Q: An exposed leucine on a helix of this bacterial N-acetyltransferase sits among the aromatic rings of a 77-residue minibinder. What else makes up the site?

Target: MSEITSVVINQVAIEEEEGLLPELIQLLQDTVESGASVGFLPPLSAEEAQQYWHTVFQAVAQKECFLLVAREDGKVVGSVQLGLATRANALHRAEVQKLFVLQSQRRRGTGKRLMEAIEAIARENGRTLLFLDTREGDVSELLYQKIGYQKVGVIPFYAQSASGQLDGTVFYYKLLA

Starting binder: QGVSEELWERIDRALDRAGELRPDAGYFVDFFREYLARMDAEGRGRYSEETLRRLFRMILDAFLDIHPEVPEAELLQ

Folding the sequences together gives this model.
Amino acid sequence: MSEITSVVINQVAIEEEEGLLPELIQLLQDTVESGASVGFLPPLSAEEAQQYWHTVFQAVAQKECFLLVAREDGKVVGSVQLGLATRANALHRAEVQKLFVLQSQRRRGTGKRLMEAIEAIARENGRTLLFLDTREGDVSELLYQKIGYQKVGVIPFYAQSASGQLDGTVFYYKLLA
Amino acid sequence: QGVSEELWERIDRALDRAGELRPDAGYFVDFFREYLARMDAEGRGRYSEETLRRLFRMILDAFLDIHPEVPEAELLQ
């Protein structure tokens, strides 16, 4: 039987930072501990995570970024960001960043729903070219391919993994129009 | 046939089922078939039962995250 109660996705306002911070810290720590290549190495301290999220909320306040959160029963279970290009010749593009979903939320389609919501925000803001990158060979590539992103290519030796190895990153894009 | 060989067969069958349940999942099946073919060419005995169980879980998680409308039981048939 399908669940009647589902995940709710909302755009985050700057005023929500203090109330969301504890759950956002846990979300980032969970993501880093899972081995995801998200710009941090494990272990990630609560202070480091707090500093990162403060930077995100500053970008939201400056209207350079949208932050969406997914909640189940009032608890944050995932997030995604849209970084807006600000140069005059690039106002049509944006970068999808930092798709995080709690490991406990597997098999629920939460990542797909977050991506659908961020694309809607992109359309509402005139952003017709979206791009992203992820670790080469990561299962997230399958989600992006399913929802219509096209592979650009791989940059090798792009980011350090938790094991110390340098992993390639693969870039994807999607035209929303 | 040992437990390891049974796991290889279960993974192969789950990928077959994924393709049958979702005709648009060819890219998903190809992704993992290429990975499995590489593992097979290196020798199945190099991969522990634990490694195979982790791969199986990864396949199930990824497919059901993309296709949450599919009942897990259908994929495991």
């Amino acid at each position: 039987m399908s669940e009647i109660t589902s995940v709710v996705i909302n755009q985050v306002a700057i005023e929500e930072e203090e109330g969301l911070l504890p759950e956002l810290i846990q979300l980032l720590q969970d993501t880093v501990e899972s081995g995801a290549s998200v710009g941090f190495l494990p272990p990630l301290s609560a202070e480091e995570a707090q500093q990162y999220w403060h930077t995100v909320f500053q970008a939201v306040a400056q209207k350079e970024c949208f932050l969406l959160v997914a909640r189940e029963d009032g608890k944050v279970v995932g997030s995604v960001q849209l970084g807006l290009a600000t140069r005059a010749n690039a106002l049509h593009r944006a970068e999808v960043q930092k798709l995080f979903v709690l490991q406990s939320q597997r098999r629920r389609g939460t990542g797909k729903r977050l991506m659908e919501a961020i694309e809607a925000i992109a359309r509402e803001n005139g952003r017709t070219l979206l791009f992203l990158d992820t670790r080469e060979g990561d299962v997230s590539e399958l989600l992006y391919q399913k929802i219509g992103y096209q592979k650009v290519g791989v940059i090798p030796f792009y980011a350090q993994s938790a094991s110390g190895q340098l992993d390639g990153t693969v870039f994807y894009y999607k035209l929303l129009a | 046939q040992g437990v390891s060989e049974e796991l290889w067969e279960r993974i192969d069958r789950a990928l077959d089922r994924a393709g049958e349940l979702r005709p648009d999942a060819g890219y998903f099946v190809d992704f993992f078939r290429e990975y499995l073919a590489r593992m097979d060419a290196e020798g199945r005995g190099r991969y522990s039962e634990e490694t195979l169980r982790r791969l199986f879980r990864m396949i199930l998680d990824a497919f059901l995250d993309i296709h949450p409308e599919v009942p897990e039981a259908e994929l495991l048939q």

A: That leucine, Leu142, lies near the target's Val139 and Lys146, while a target loop presents Arg106, Arg107 and Arg108. The binder meets them mainly with helices 2 and 3. All structures and outcomes here are computed predictions, and none is an experimental measurement.

Q: What does D65Y do in binder helix 3?

A: It ranks far worse than the start, which is the parent sequence until a mutation improves on it. Asp65 rests against the target's Arg106 and hydrogen bonds to the backbone of Arg107 and Arg108. A bulky ring probably cannot replace that small carboxylate, and no reliable pose emerges.

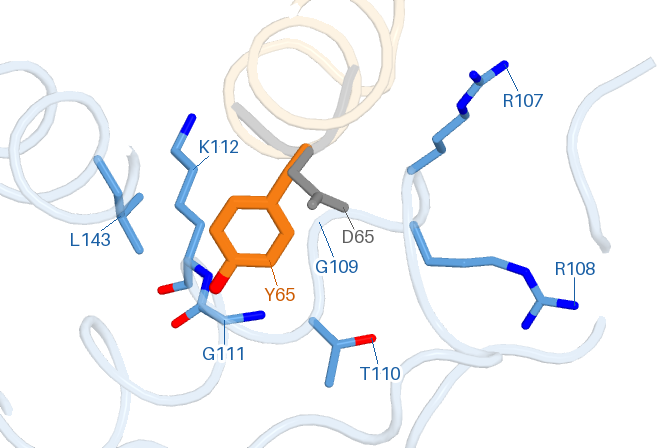
D65Y is overlaid on the parent pose, old side chain gray and new orange, with target residues including Arg107, Arg108 and Lys112 in blue. Throughout, dashed lines are the polar contacts of just the one model drawn; the text counts only contacts that most of the models share.

Q: And D61I, one turn earlier?

A: It is predicted to be severely damaging. Asp61 forms salt bridges with the target's Arg106 and Arg107. Isoleucine has no charge to offer them, which may be why the binder's placement becomes uncertain.

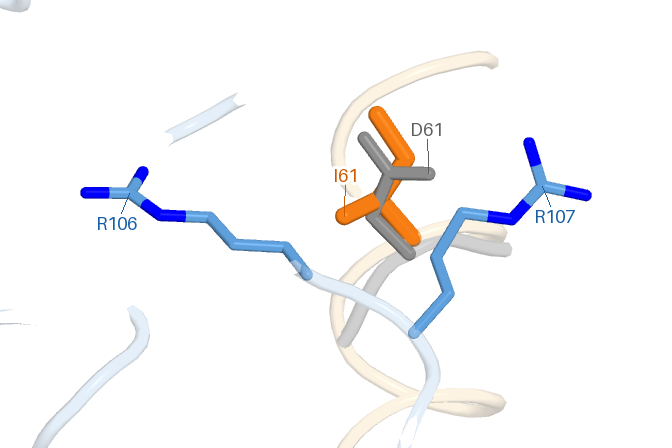
D61I appears beside target Arg106 and Arg107.

Q: How does F31N fare in helix 2?

A: It scores far below the parent sequence. Phe31 lies against the target's Gly137 and Leu142. Small, polar asparagine presumably covers that surface poorly, and the complex has no dependable arrangement.

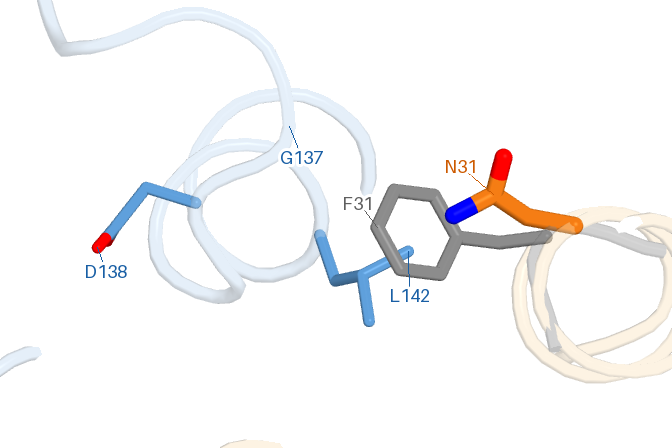
F31N is overlaid on the parent pose near target Gly137, Asp138 and Leu142.

Q: What about D61E?

A: This trial ranks worse, with the docking left in doubt. Glutamate keeps the charge that pairs with the target's Arg106 and Arg107, and it costs less than isoleucine. The shorter reach of aspartate therefore seems to matter along with its charge.

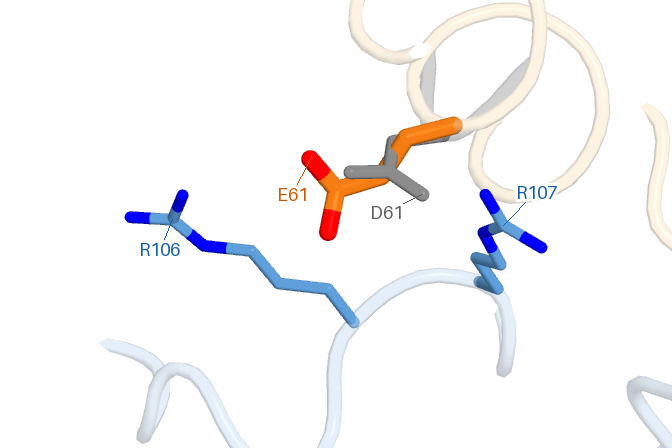
D61E is shown with target Arg106 and Arg107.

Q: What happens with Y27P in helix 2?

A: It is predicted to weaken binding. Tyr27 contacts the target's Leu142, Gln145 and Lys146 and hydrogen bonds to the Leu142 backbone. Proline lacks the aromatic ring and hydroxyl, a likely reason why no clear pose remains.

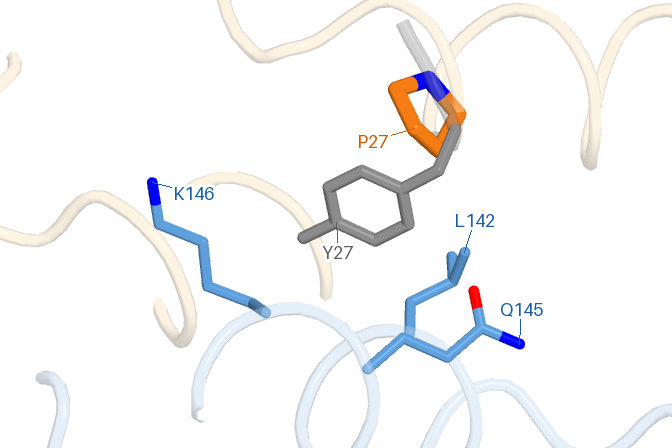
Target Leu142, Gln145 and Lys146 are drawn around Y27P.

Q: And Y27F?

A: It ranks far worse, again without a trustworthy pose. Only the hydroxyl is removed, which points to the hydrogen bond with the target's Leu142 as important. The contacts do not explain why proline costs less.

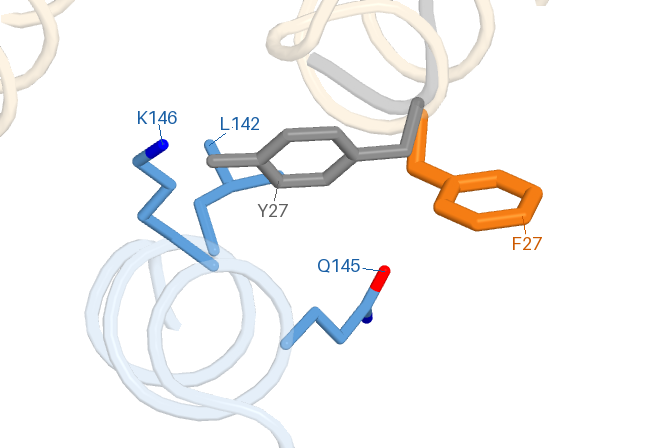
Y27F is overlaid on the parent pose beside target Leu142, Gln145 and Lys146.

Q: What does H67Y do in the loop after helix 3?

A: It ranks far better and joins the parent sequence. Both rings lean on the target's Lys146, and the larger tyrosine may cover its aliphatic stem more fully. The binder's Ile66 also gains a backbone hydrogen bond to target Lys112, while binder Pro68 leaves target Arg108, suggesting a small shift of the loop.

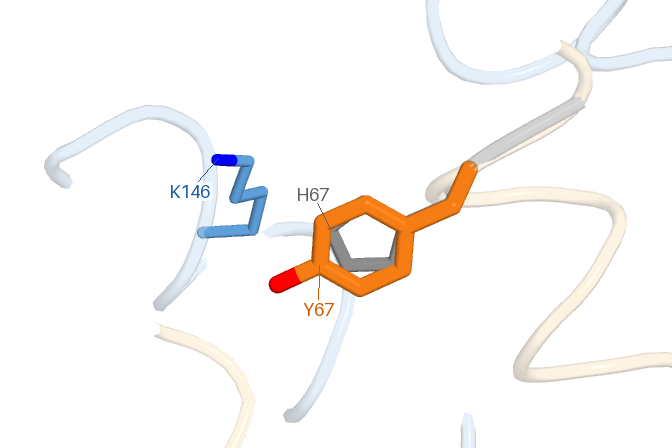
H67Y is shown next to target Lys146.

Q: How does F31W compare with that new parent sequence?

A: It is predicted to strengthen binding and is carried forward. Tryptophan keeps the contacts with the target's Gly137 and Leu142 and adds Asp138 and Val139. Its broader ring appears to span the junction between the target's loop and helix.

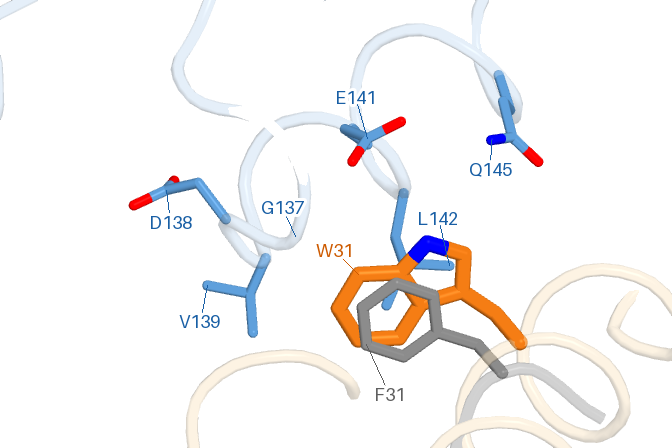
F31W appears with target residues including Gly137, Asp138, Val139 and Leu142.

Q: What about I66Y, at the end of helix 3?

A: That mutation scores far below the parent sequence. Ile66 nestles among the target's Leu142, Leu143 and Lys146. Tyrosine is probably too long for that space, and the binder cannot be placed with confidence.

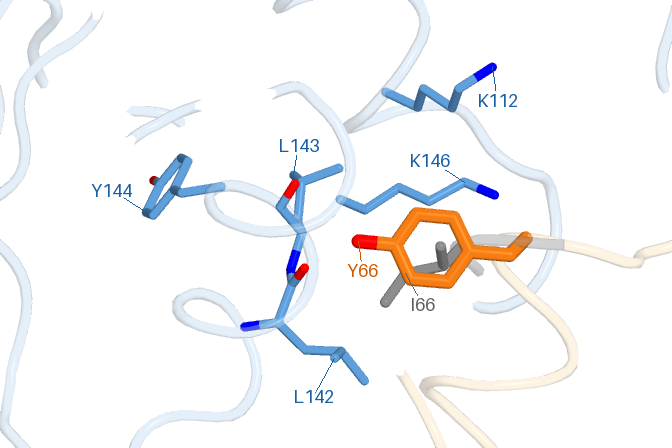
I66Y is drawn among target residues including Leu142, Leu143 and Lys146.

Q: And M58S, earlier in that helix?

A: It is predicted to be tolerated, ranking about level, and methionine stays. Met58 rests on the target's Val139, which serine only grazes, so this contact seems to contribute little.

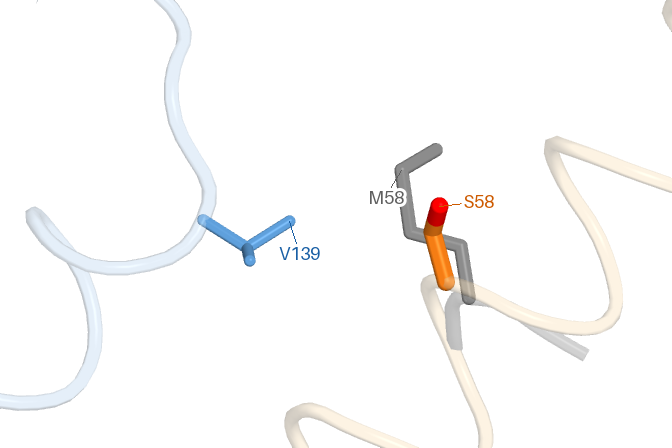
M58S is shown beside target Val139.

Q: What comes of Y35R in helix 2?

A: It scores above the parent sequence and is kept. Tyr35 has no consistent contact with the target, and Arg35 merely brushes the target's Gly137. Attraction to the target's nearby Asp138 is conceivable, but the contacts leave the gain unexplained.

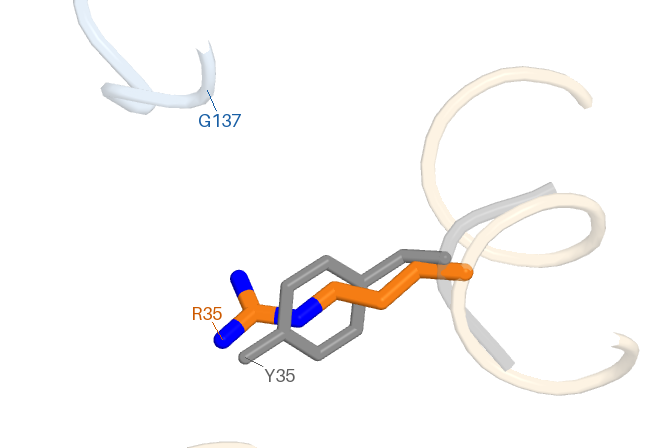
Y35R appears near target Gly137.

Q: How does M58W fare?

A: It ranks worse. Tryptophan gives up methionine's contact with the target's Val139 and finds no lasting replacement. Since serine nearly loses that contact at no cost, bulk is the likelier problem.

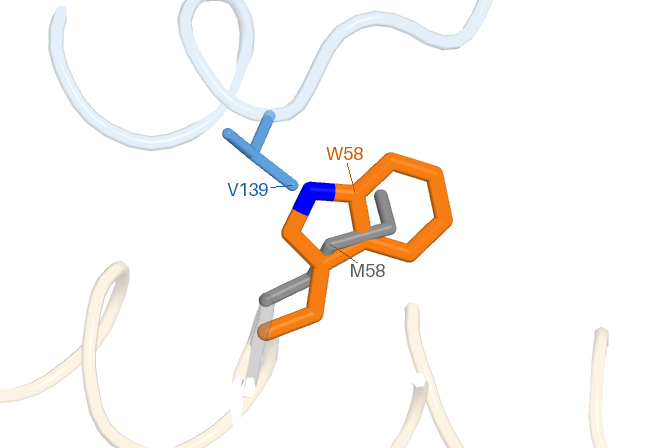
Target Val139 is drawn alongside M58W.

Q: What does W31Y do?

A: It is predicted to be damaging. Tyrosine still meets the target's Leu142 and hydrogen bonds to the Gly137 backbone, but it no longer covers Asp138 or Val139. The binder's Ala62 also loses Val139. The new bond apparently does not repay the lost packing.

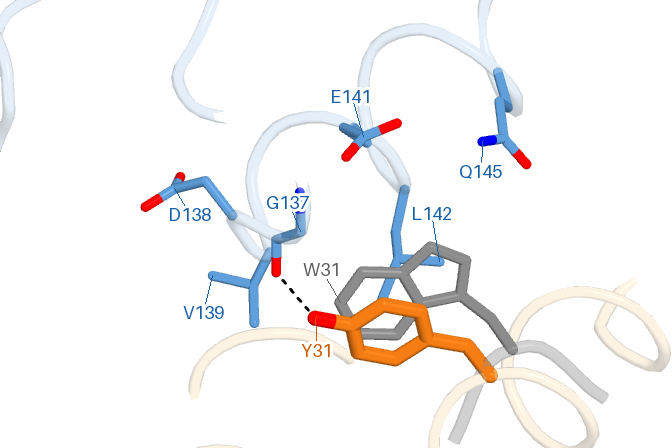
W31Y is shown with target residues including Gly137, Val139 and Leu142.

Q: And W31L?

A: This trial ranks far worse and yields no convincing pose. Leucine is hydrophobic, but probably cannot stretch across the target's Gly137, Asp138, Val139 and Leu142 as tryptophan does. Together with the other mutations here, that suggests a need for a broad aromatic face.

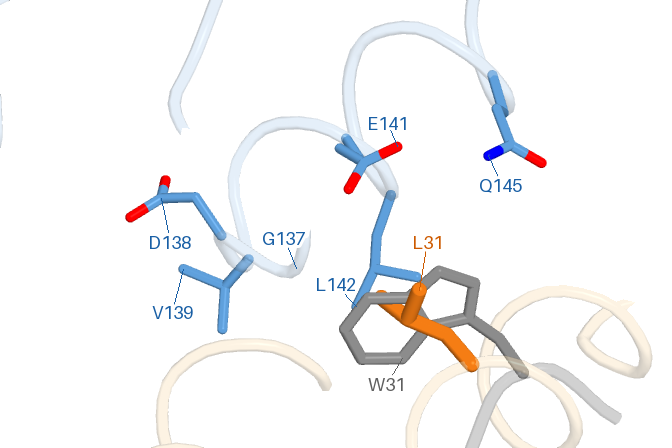
W31L appears with target residues including Gly137, Asp138, Val139 and Leu142.

Q: What about E72Y in helix 4?

A: It scores about even with the parent sequence and is not adopted. Glu72's salt bridge to the target's Arg107 gives way to tyrosine packing against the same residue, while the binder's Leu60 loses touch with it. The gains and losses may roughly cancel.

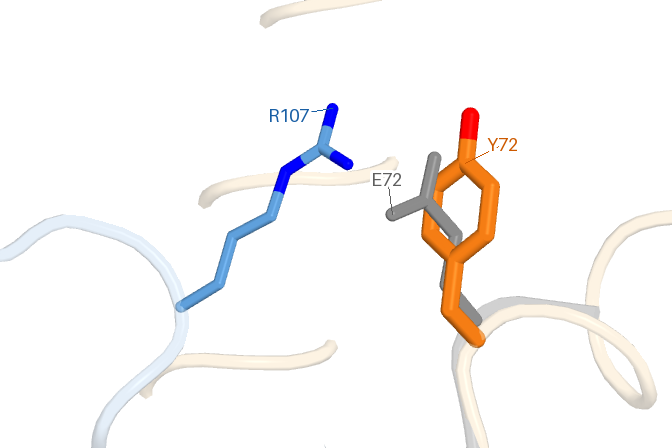
E72Y is drawn beside target Arg107.

Q: Which design ranks best overall?

A: The one carrying H67Y, F31W and Y35R ranks far better than the start and has a confidently predicted interface: QGVSEELWERIDRALDRAGELRPDAGYFVDWFRERLARMDAEGRGRYSEETLRRLFRMILDAFLDIYPEVPEAELLQ

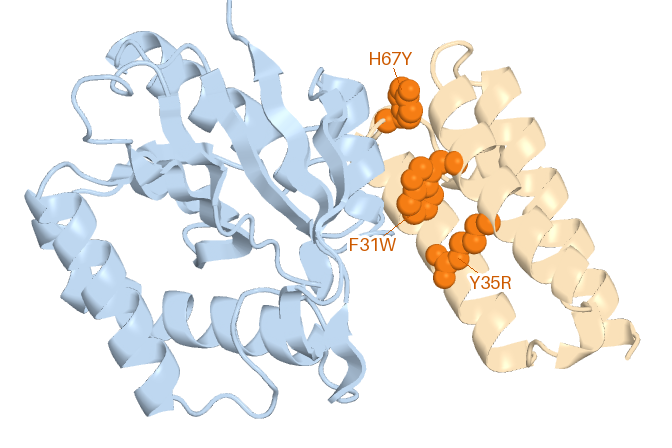
The whole final complex shows the target in pale blue and the binder in pale orange, with the H67Y, F31W and Y35R side chains as orange spheres.

Q: What does this target want from a binder?

A: The predictions favor aromatic cover around the target's Leu142, with tryptophan at binder position 31 and tyrosine, including its hydroxyl, at 27. They also favor compact isoleucine at 66, tyrosine at 67 against the target's Lys146 and, for less clear reasons, arginine at 35. The target's arginine loop is best met by aspartates at binder positions 61 and 65, one pairing with its charges and the other with its backbone.

The binder tolerates serine at 58 and tyrosine at 72. The predictions argue against large rings at 58, 65 and 66, a longer or uncharged side chain at 61, phenylalanine or proline at 27, and smaller side chains at 31, especially nonaromatic ones.